Variants of a minibinder against a bacterial serine-protein kinase

Target sequence: MQRLSFDFPADTRILAKIGNLAADAGRNAGFNDVGIGDIQLAIDEACTNTIIHGLKKDPSRTFQLIIQWKTDEIEILIHEKGEPFDPSATRIPDPEASLEDRPVGGLGIYFVRELMDKVEYRTDEEGIKTLRMVKRVSKS

Starting binder, 67 residues: RILYVTITDGNGDPVTFEIDLDDFLSVIVRFEDPRDTVDLIGEGIDVRRYRNAQGHLVVEIIPLPPQ

A model of the two together, with the target as the first chain:
């Protein structure tokens, strides 16, 4: 399994570049163009939600993006911070906050659940929100 | 300022990422397979390479400010 981790500012201008990174990892994992398109759309919606609704486009705030992949599988993690990052331990996630209730790019985060095989969302006791998405290559 | 990060797995299959250093605060690459490697082509970075407690190769890349 290979992993890239990035720290980004809360700036929507990086979204196209994030999509390109996810596409390159997806190709290396063995996804076809349809799968890559789904990955790119899901990561775009998730990062847009993080930047606009989680971080309020505050340029002093950051989020962590993790792209992990292996043959036939990609996993994407987004660690959203409500405040400046504090490296504390992660605990049991609270009930999912209303992902479907947050409008993002007109489609909402529920759309991510249509594109990805797993979507998990949690908030730790420090208020750090983590979105986890997994997609596997479909057999044809 | 573009950094090219080429990750090669234990079978010799490479993938190259183009990283615009103006868009990133940090880049961390981690490998679970000890045969995996990374090659970096570019300027304006500070690089730290080490193996973590699990034996994974970690490459931390911090963009330096432009001149």
């Amino acid at each position: 399994m290979q992993r890239l981790s990035f720290d980004f500012p809360a700036d929507t201008r990086i979204l196209a570049k994030i999509g390109n990174l996810a596409a390159d990892a997806g190709r290396n994992a063995g996804f076809n163009d349809v799968g890559i398109g789904d990955i790119q759309l899901a990561i775009d919606e998730a990062c847009t939600n993080t930047i606009i609704h989680g971080l309020k486009k505050d340029p002093s705030r950051t989020f962590q993006l993790i792209i992990q992949w292996k043959t036939d599988e990609i996993e994407i993690l987004i660690h959203e911070k409500g405040e400046p990052f504090d490296p504390s331990a992660t605990r049991i996630p609270d009930p999912e906050a209303s992902l479907e209730d947050r409008p993002v790019g007109g489609l909402g985060i529920y759309f991510v659940r249509e594109l990805m095989d797993k979507v998990e969302y949690r908030t730790d006791e420090e208020g750090i929100k983590t979105l986890r998405m997994v997609k596997r290559v479909s057999k044809s | 300022r573009i950094l090219y990060v080429t990750i090669t797995d234990g079978n010799g299959d490479p993938v190259t990422f183009e990283i615009d250093l103006d868009d990133f605060l940090s880049v961390i690459v981690r490998f679970e397979d000890p045969r995996d490697t990374v090659d970096l082509i570019g300027e304006g970075i500070d690089v730290r390479r080490y193996r973590n407690a699990q034996g994974h190769l970690v490459v931390e890349i911090i963009p330096l400010p432009p001149q």

The site on the kinase combined a strand running from Q2 to P9 with a helical surface bearing I14, K17, L21, D24, A25 and N28. Target M1, T62 and W69 completed it. The binder's third strand paired with the target strand through backbone hydrogen bonds, while its second strand and the following loop lay against the helical surface. All structures and outcomes here were predictions, with no affinity measurements behind them. Each candidate was made from, and compared with, the best design so far, called the template.

The first candidate combined T16H and E32R. Binder T16, in the second strand, only grazed target D24, and the loop residue E32 only grazed target M1. The pair was predicted to be severely damaging. No reliable bound arrangement emerged, and such marginal starting contacts did not explain the loss or show which replacement caused it.

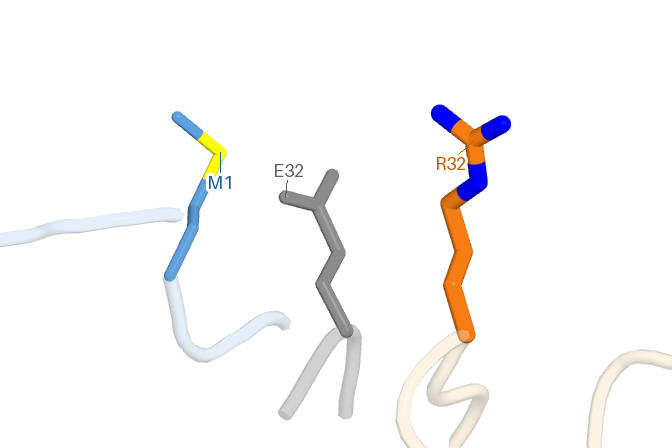
E32R beside target M1, with the old side chain in gray, the new one in orange and the target in blue. Each close-up shows one of several predicted models, with close polar atoms joined by dashes; the text follows the consensus of the predictions, so the two can differ.

The same lightly engaged binder positions, next to target D24 and M1, then received T16I and E32K. This candidate came out about level in the prediction and was not kept. Both new side chains stayed at the fringe of those target residues, which suggested that neither added much to the interface.

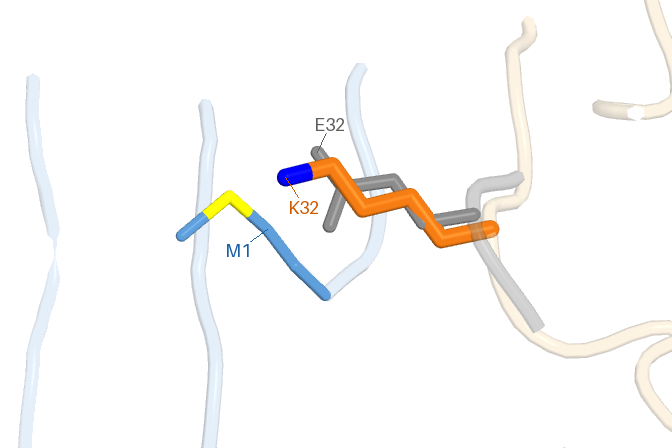
E32K shown with target M1.

F17I altered a second-strand residue whose ring rested against target L4, L21, D24, A25 and W69. The replacement was computed to be unfavorable, and the binder could not be placed with confidence. The phenylalanine had reached both helix and sheet on the target, and a smaller aliphatic side chain probably could not fill that largely hydrophobic space.

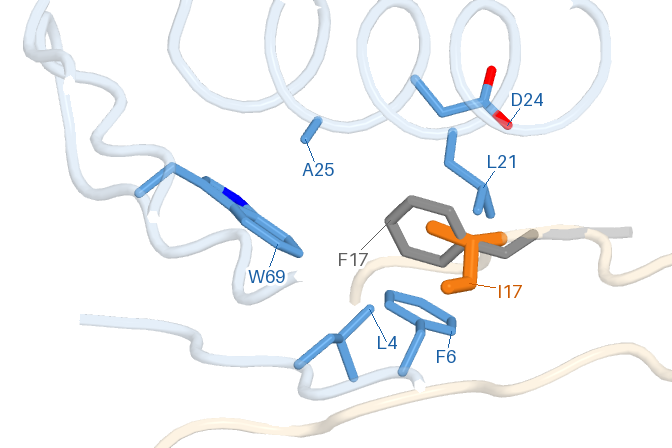
F17I among target L4, F6, L21, D24, A25 and W69.

V27L lengthened a third-strand side chain that leaned on target F6. It came out behind the template in the prediction. With no dependable model of the complex, the contacts offered no reason why so conservative a change fared poorly in this sequence.

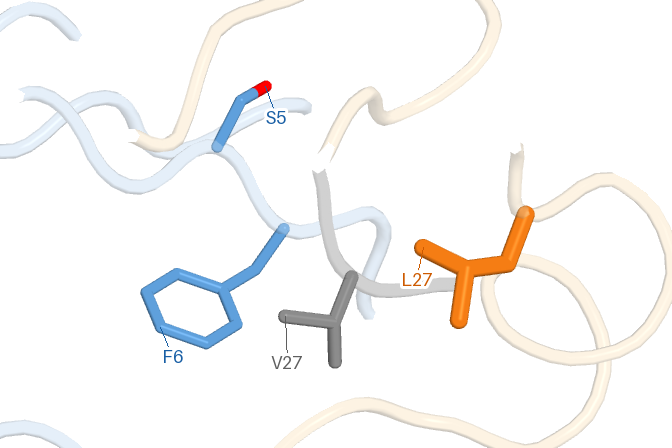
V27L overlaid on the template's pose, with target S5 and F6.

E18D was paired with E32K. Binder E18, in the second strand, brushed target L21, as E32 did target M1. The candidate was predicted to be damaging and had no well-defined pose. Because E32K had been tolerated alongside T16I, suspicion fell on E18D, perhaps because aspartate suits strands less well than glutamate, but that replacement was not tested alone.

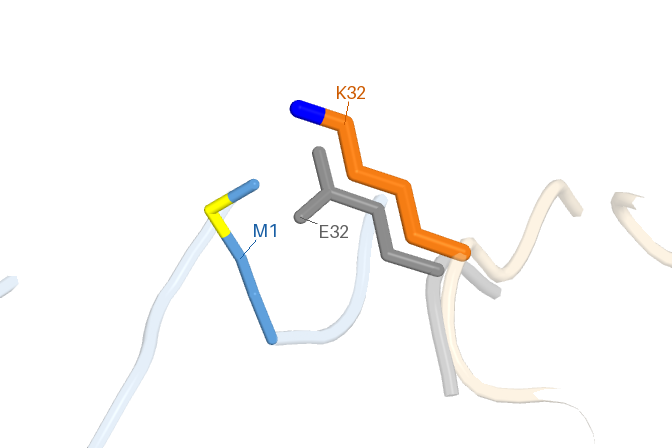
E32K next to target M1.

R30E reversed a charge in the third strand. Binder R30 made a backbone hydrogen bond with target R3 and lay against it, with the two positive charges close together. The replacement was computed to be strongly favorable, and this candidate became the template. E30 kept the backbone bond and the packing and formed a salt bridge with R3, so the likely cause was repulsion turned into attraction. Nearby, binder E32 gained a backbone hydrogen bond and packing with target M1, and binder D36 gained a hydrogen bond to target Q2, as though this whole end of the interface had settled.

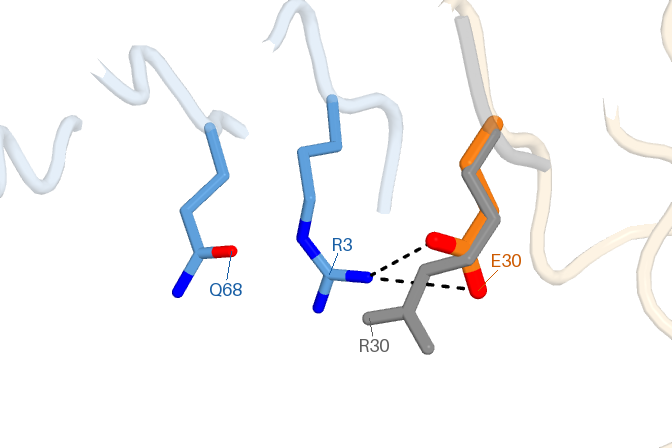
R30E with target R3 and Q68.

F24I changed a binder loop residue that sat against the rings of target F6 and F8. In the prediction it fell behind the template. I24 still met both rings and also reached target K17, but its surroundings shifted. Binder D20 lost its salt bridge to K17, while D20 and D22 gained backbone hydrogen bonds to that lysine. Binder D23 lost its packing with target I14, binder V15 lost its packing with target D24, and binder L25 gained contact with target P9. The cost may have come from this rearrangement more than from losing the ring itself.

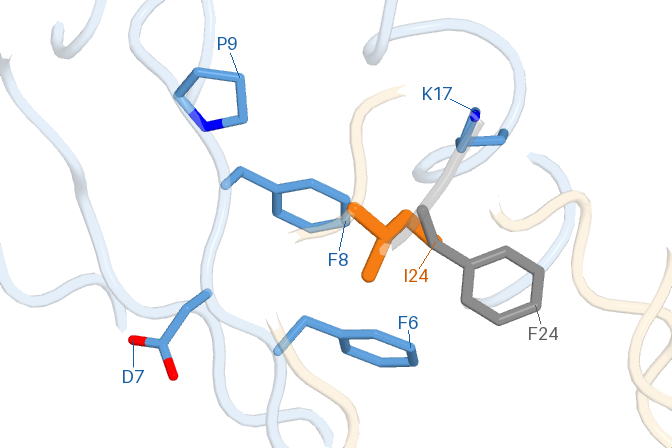
F24I with target F6, D7, F8, P9 and K17.

E30A and D36L replaced two acidic binder residues, the first salt-bridged to target R3 and the second hydrogen-bonded from a loop to target Q2. The candidate came out far behind in the prediction. A30 retained only the backbone bond to R3, L36 rested on Q2 without a hydrogen bond, and binder I7 lost its contact with target W69. Nonpolar side chains apparently could not stand in for the polar pairings, although the cost of each replacement could not be separated.

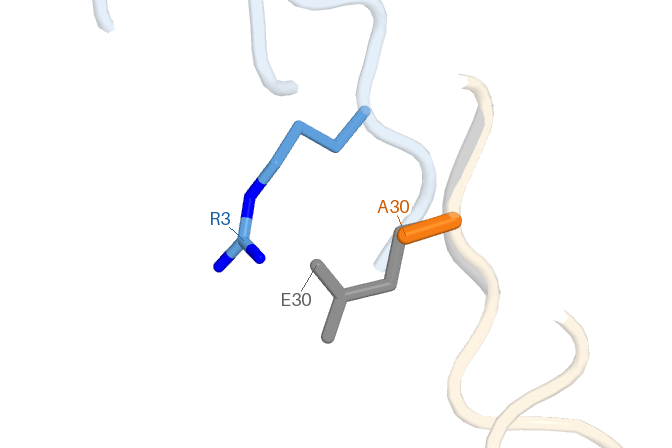
E30A opposite target R3.

V27L was tried on the template carrying E30, where the valine still contacted target F6. Here it was predicted to be advantageous, and it was carried forward. L27 reached target L4 as well as F6, plausibly covering more of the strand's hydrophobic face. The earlier V27L candidate differed only in having R30, so the longer side chain may have helped only once the neighboring stretch of strand was well seated.

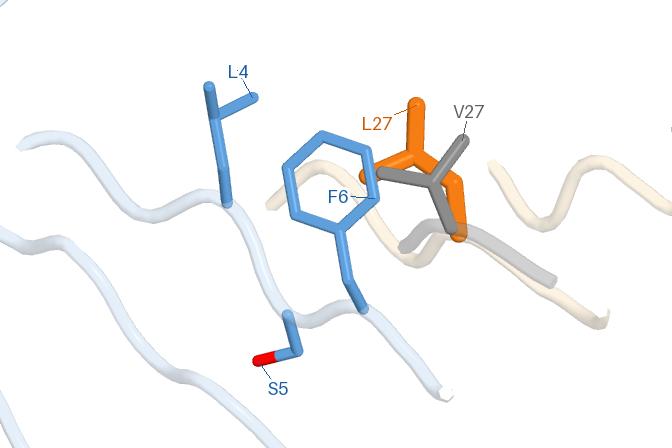
V27L with target L4, S5 and F6.

F17L placed leucine where the binder's ring met target L4, L21, D24, A25 and W69. It was computed to be highly unfavorable, leaving no trustworthy pose. Together with F17I, this suggested that hydrophobicity alone was insufficient here and that the size and flat shape of phenylalanine mattered.

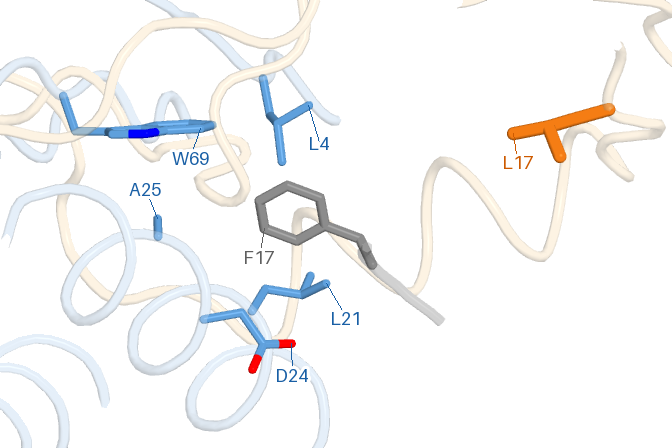
F17L overlaid on the template's pose, among target L4, L21, D24, A25 and W69.

The next candidate carried D20G and L27T. Binder D20, in the second strand, formed a salt bridge with target K17, and binder L27 lay against target L4 and F6. The prediction put this pair far behind the template, and the complex could not be modelled reliably. Glycine removed a charge and probably loosened the backbone, while threonine put a shorter, more polar group on a hydrophobic patch. Either or both could have been responsible.

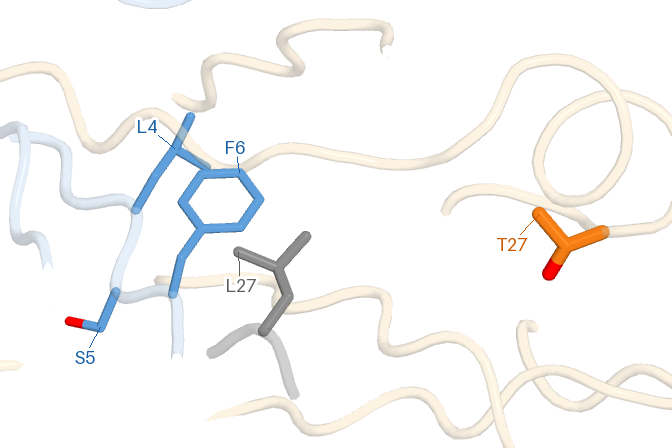
L27T overlaid on the template's pose, with target L4, S5 and F6.

F24I was then combined with F31V. Binder F24 touched target F6 and F8, and F31, at the end of the third strand, touched target Q2. The candidate came out ahead in the prediction, and both replacements entered the template. The smaller side chains kept the same partners, so the contacts did not explain the gain. The contact losses seen earlier with F24I did not recur, but both L27 and V31 were new since then, and neither replacement in this pair could be credited alone.

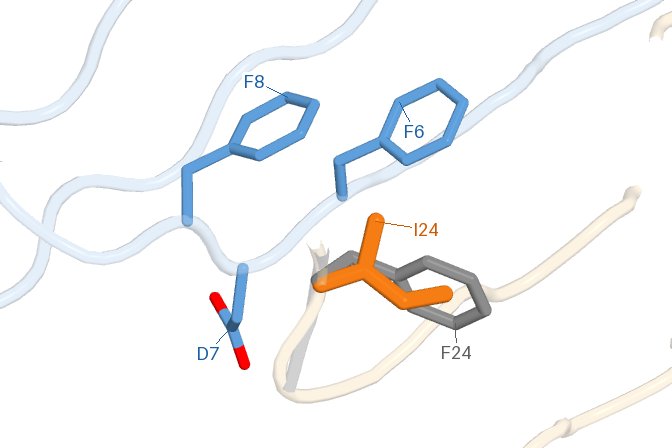
F24I with target F6, D7 and F8.

I24Q put a polar side chain at the binder loop position facing target F6 and F8. It was predicted to be tolerated, with little change either way, and the template kept I24. Glutamine contacted the same rings, presumably through its methylene groups, which suggested that this position did not require a strongly hydrophobic residue.

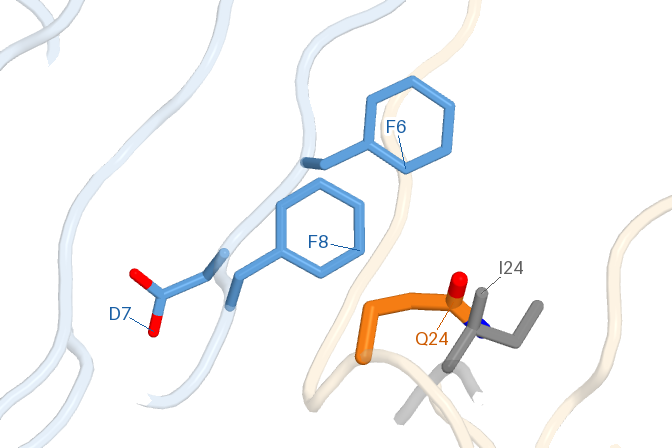
I24Q beside target F6, D7 and F8.

S26Y and D36N were made together. Binder S26, in the third strand, held target D7 through both a backbone pairing and a side-chain hydrogen bond, and binder D36 hydrogen-bonded to target Q2. The combination was computed to be unfavorable. Y26 kept the backbone pairing but traded the other bond for packing against D7, and N36 made only glancing contact with Q2. Losing either hydrogen bond could have accounted for the decline.

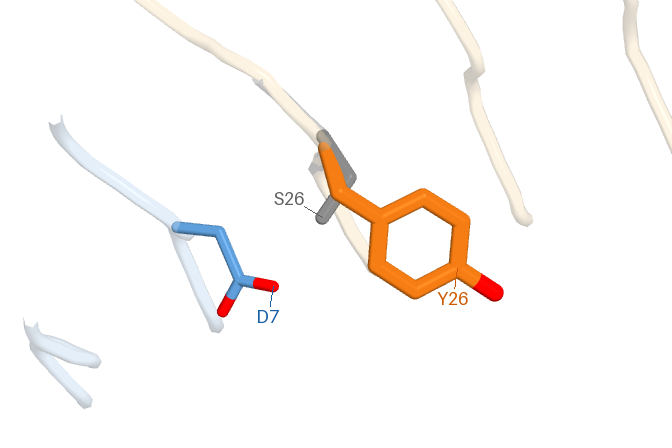
S26Y opposite target D7.

D23Y and E30W exchanged acidic binder residues for aromatic ones. The loop residue D23 lay against target I14 and K17 and formed a salt bridge with the lysine, while E30 paired with target R3 through backbone and side chain. The candidate was predicted to be very damaging, and no convincing pose was found. Removing charge partners from both K17 and R3 was a likely cause, though the added bulk may also have contributed.

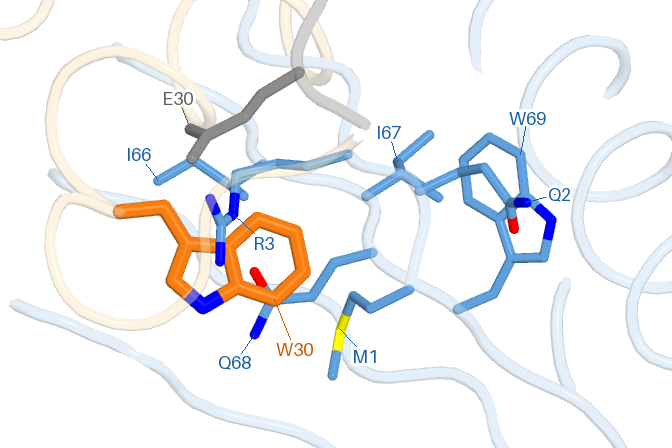
E30W overlaid on the template's pose, with target M1, Q2, R3 and I66 to W69.

I28T changed a third-strand residue whose link to the target was a backbone hydrogen bond with S5. The replacement was computed to be roughly neutral and was not adopted. T28 preserved that bond, probably because it did not involve the side chain and because threonine, like isoleucine, is beta-branched and suits a strand.

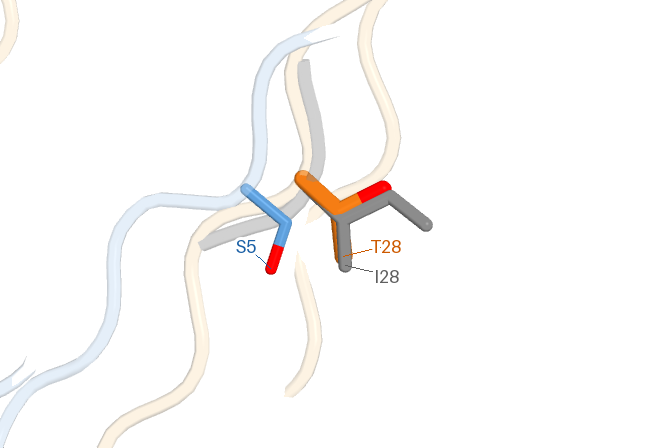
I28T opposite target S5.

The best design overall carried F24I, V27L, R30E and F31V. It came out far ahead of the starting binder in the prediction, and its interface was modelled with confidence.

Final binder sequence: RILYVTITDGNGDPVTFEIDLDDILSLIVEVEDPRDTVDLIGEGIDVRRYRNAQGHLVVEIIPLPPQ

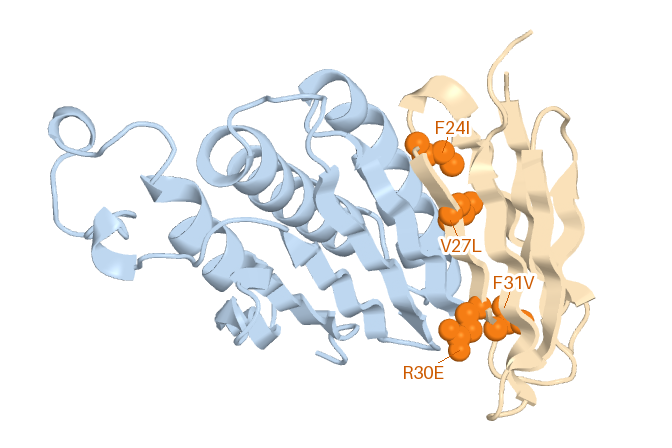
The whole final complex, with the target in pale blue, the binder in pale orange and the side chains that differ from the start as orange spheres.

The predictions favored a binder that paired its backbone with target M1, R3, S5 and D7 and placed hydrophobic side chains beside that pairing. Phenylalanine was preferred at binder position 17, between the target's helix and sheet. Leucine was preferred at position 27, against target L4 and F6, though only with E30 present. That glutamate, facing target R3, gave the largest predicted gain. Candidates with paired replacements also supported, less directly, keeping binder D20 and D23 near target K17, binder S26 at target D7 and binder D36 at target Q2.

There was more latitude at binder position 28, at position 24 depending on the surrounding sequence, and at position 31, where valine served alongside I24. The changes to avoid, by these predictions, were a positive charge opposite target R3, a smaller aliphatic residue at binder position 17, and the exchange of salt bridges or hydrogen bonds for packing alone.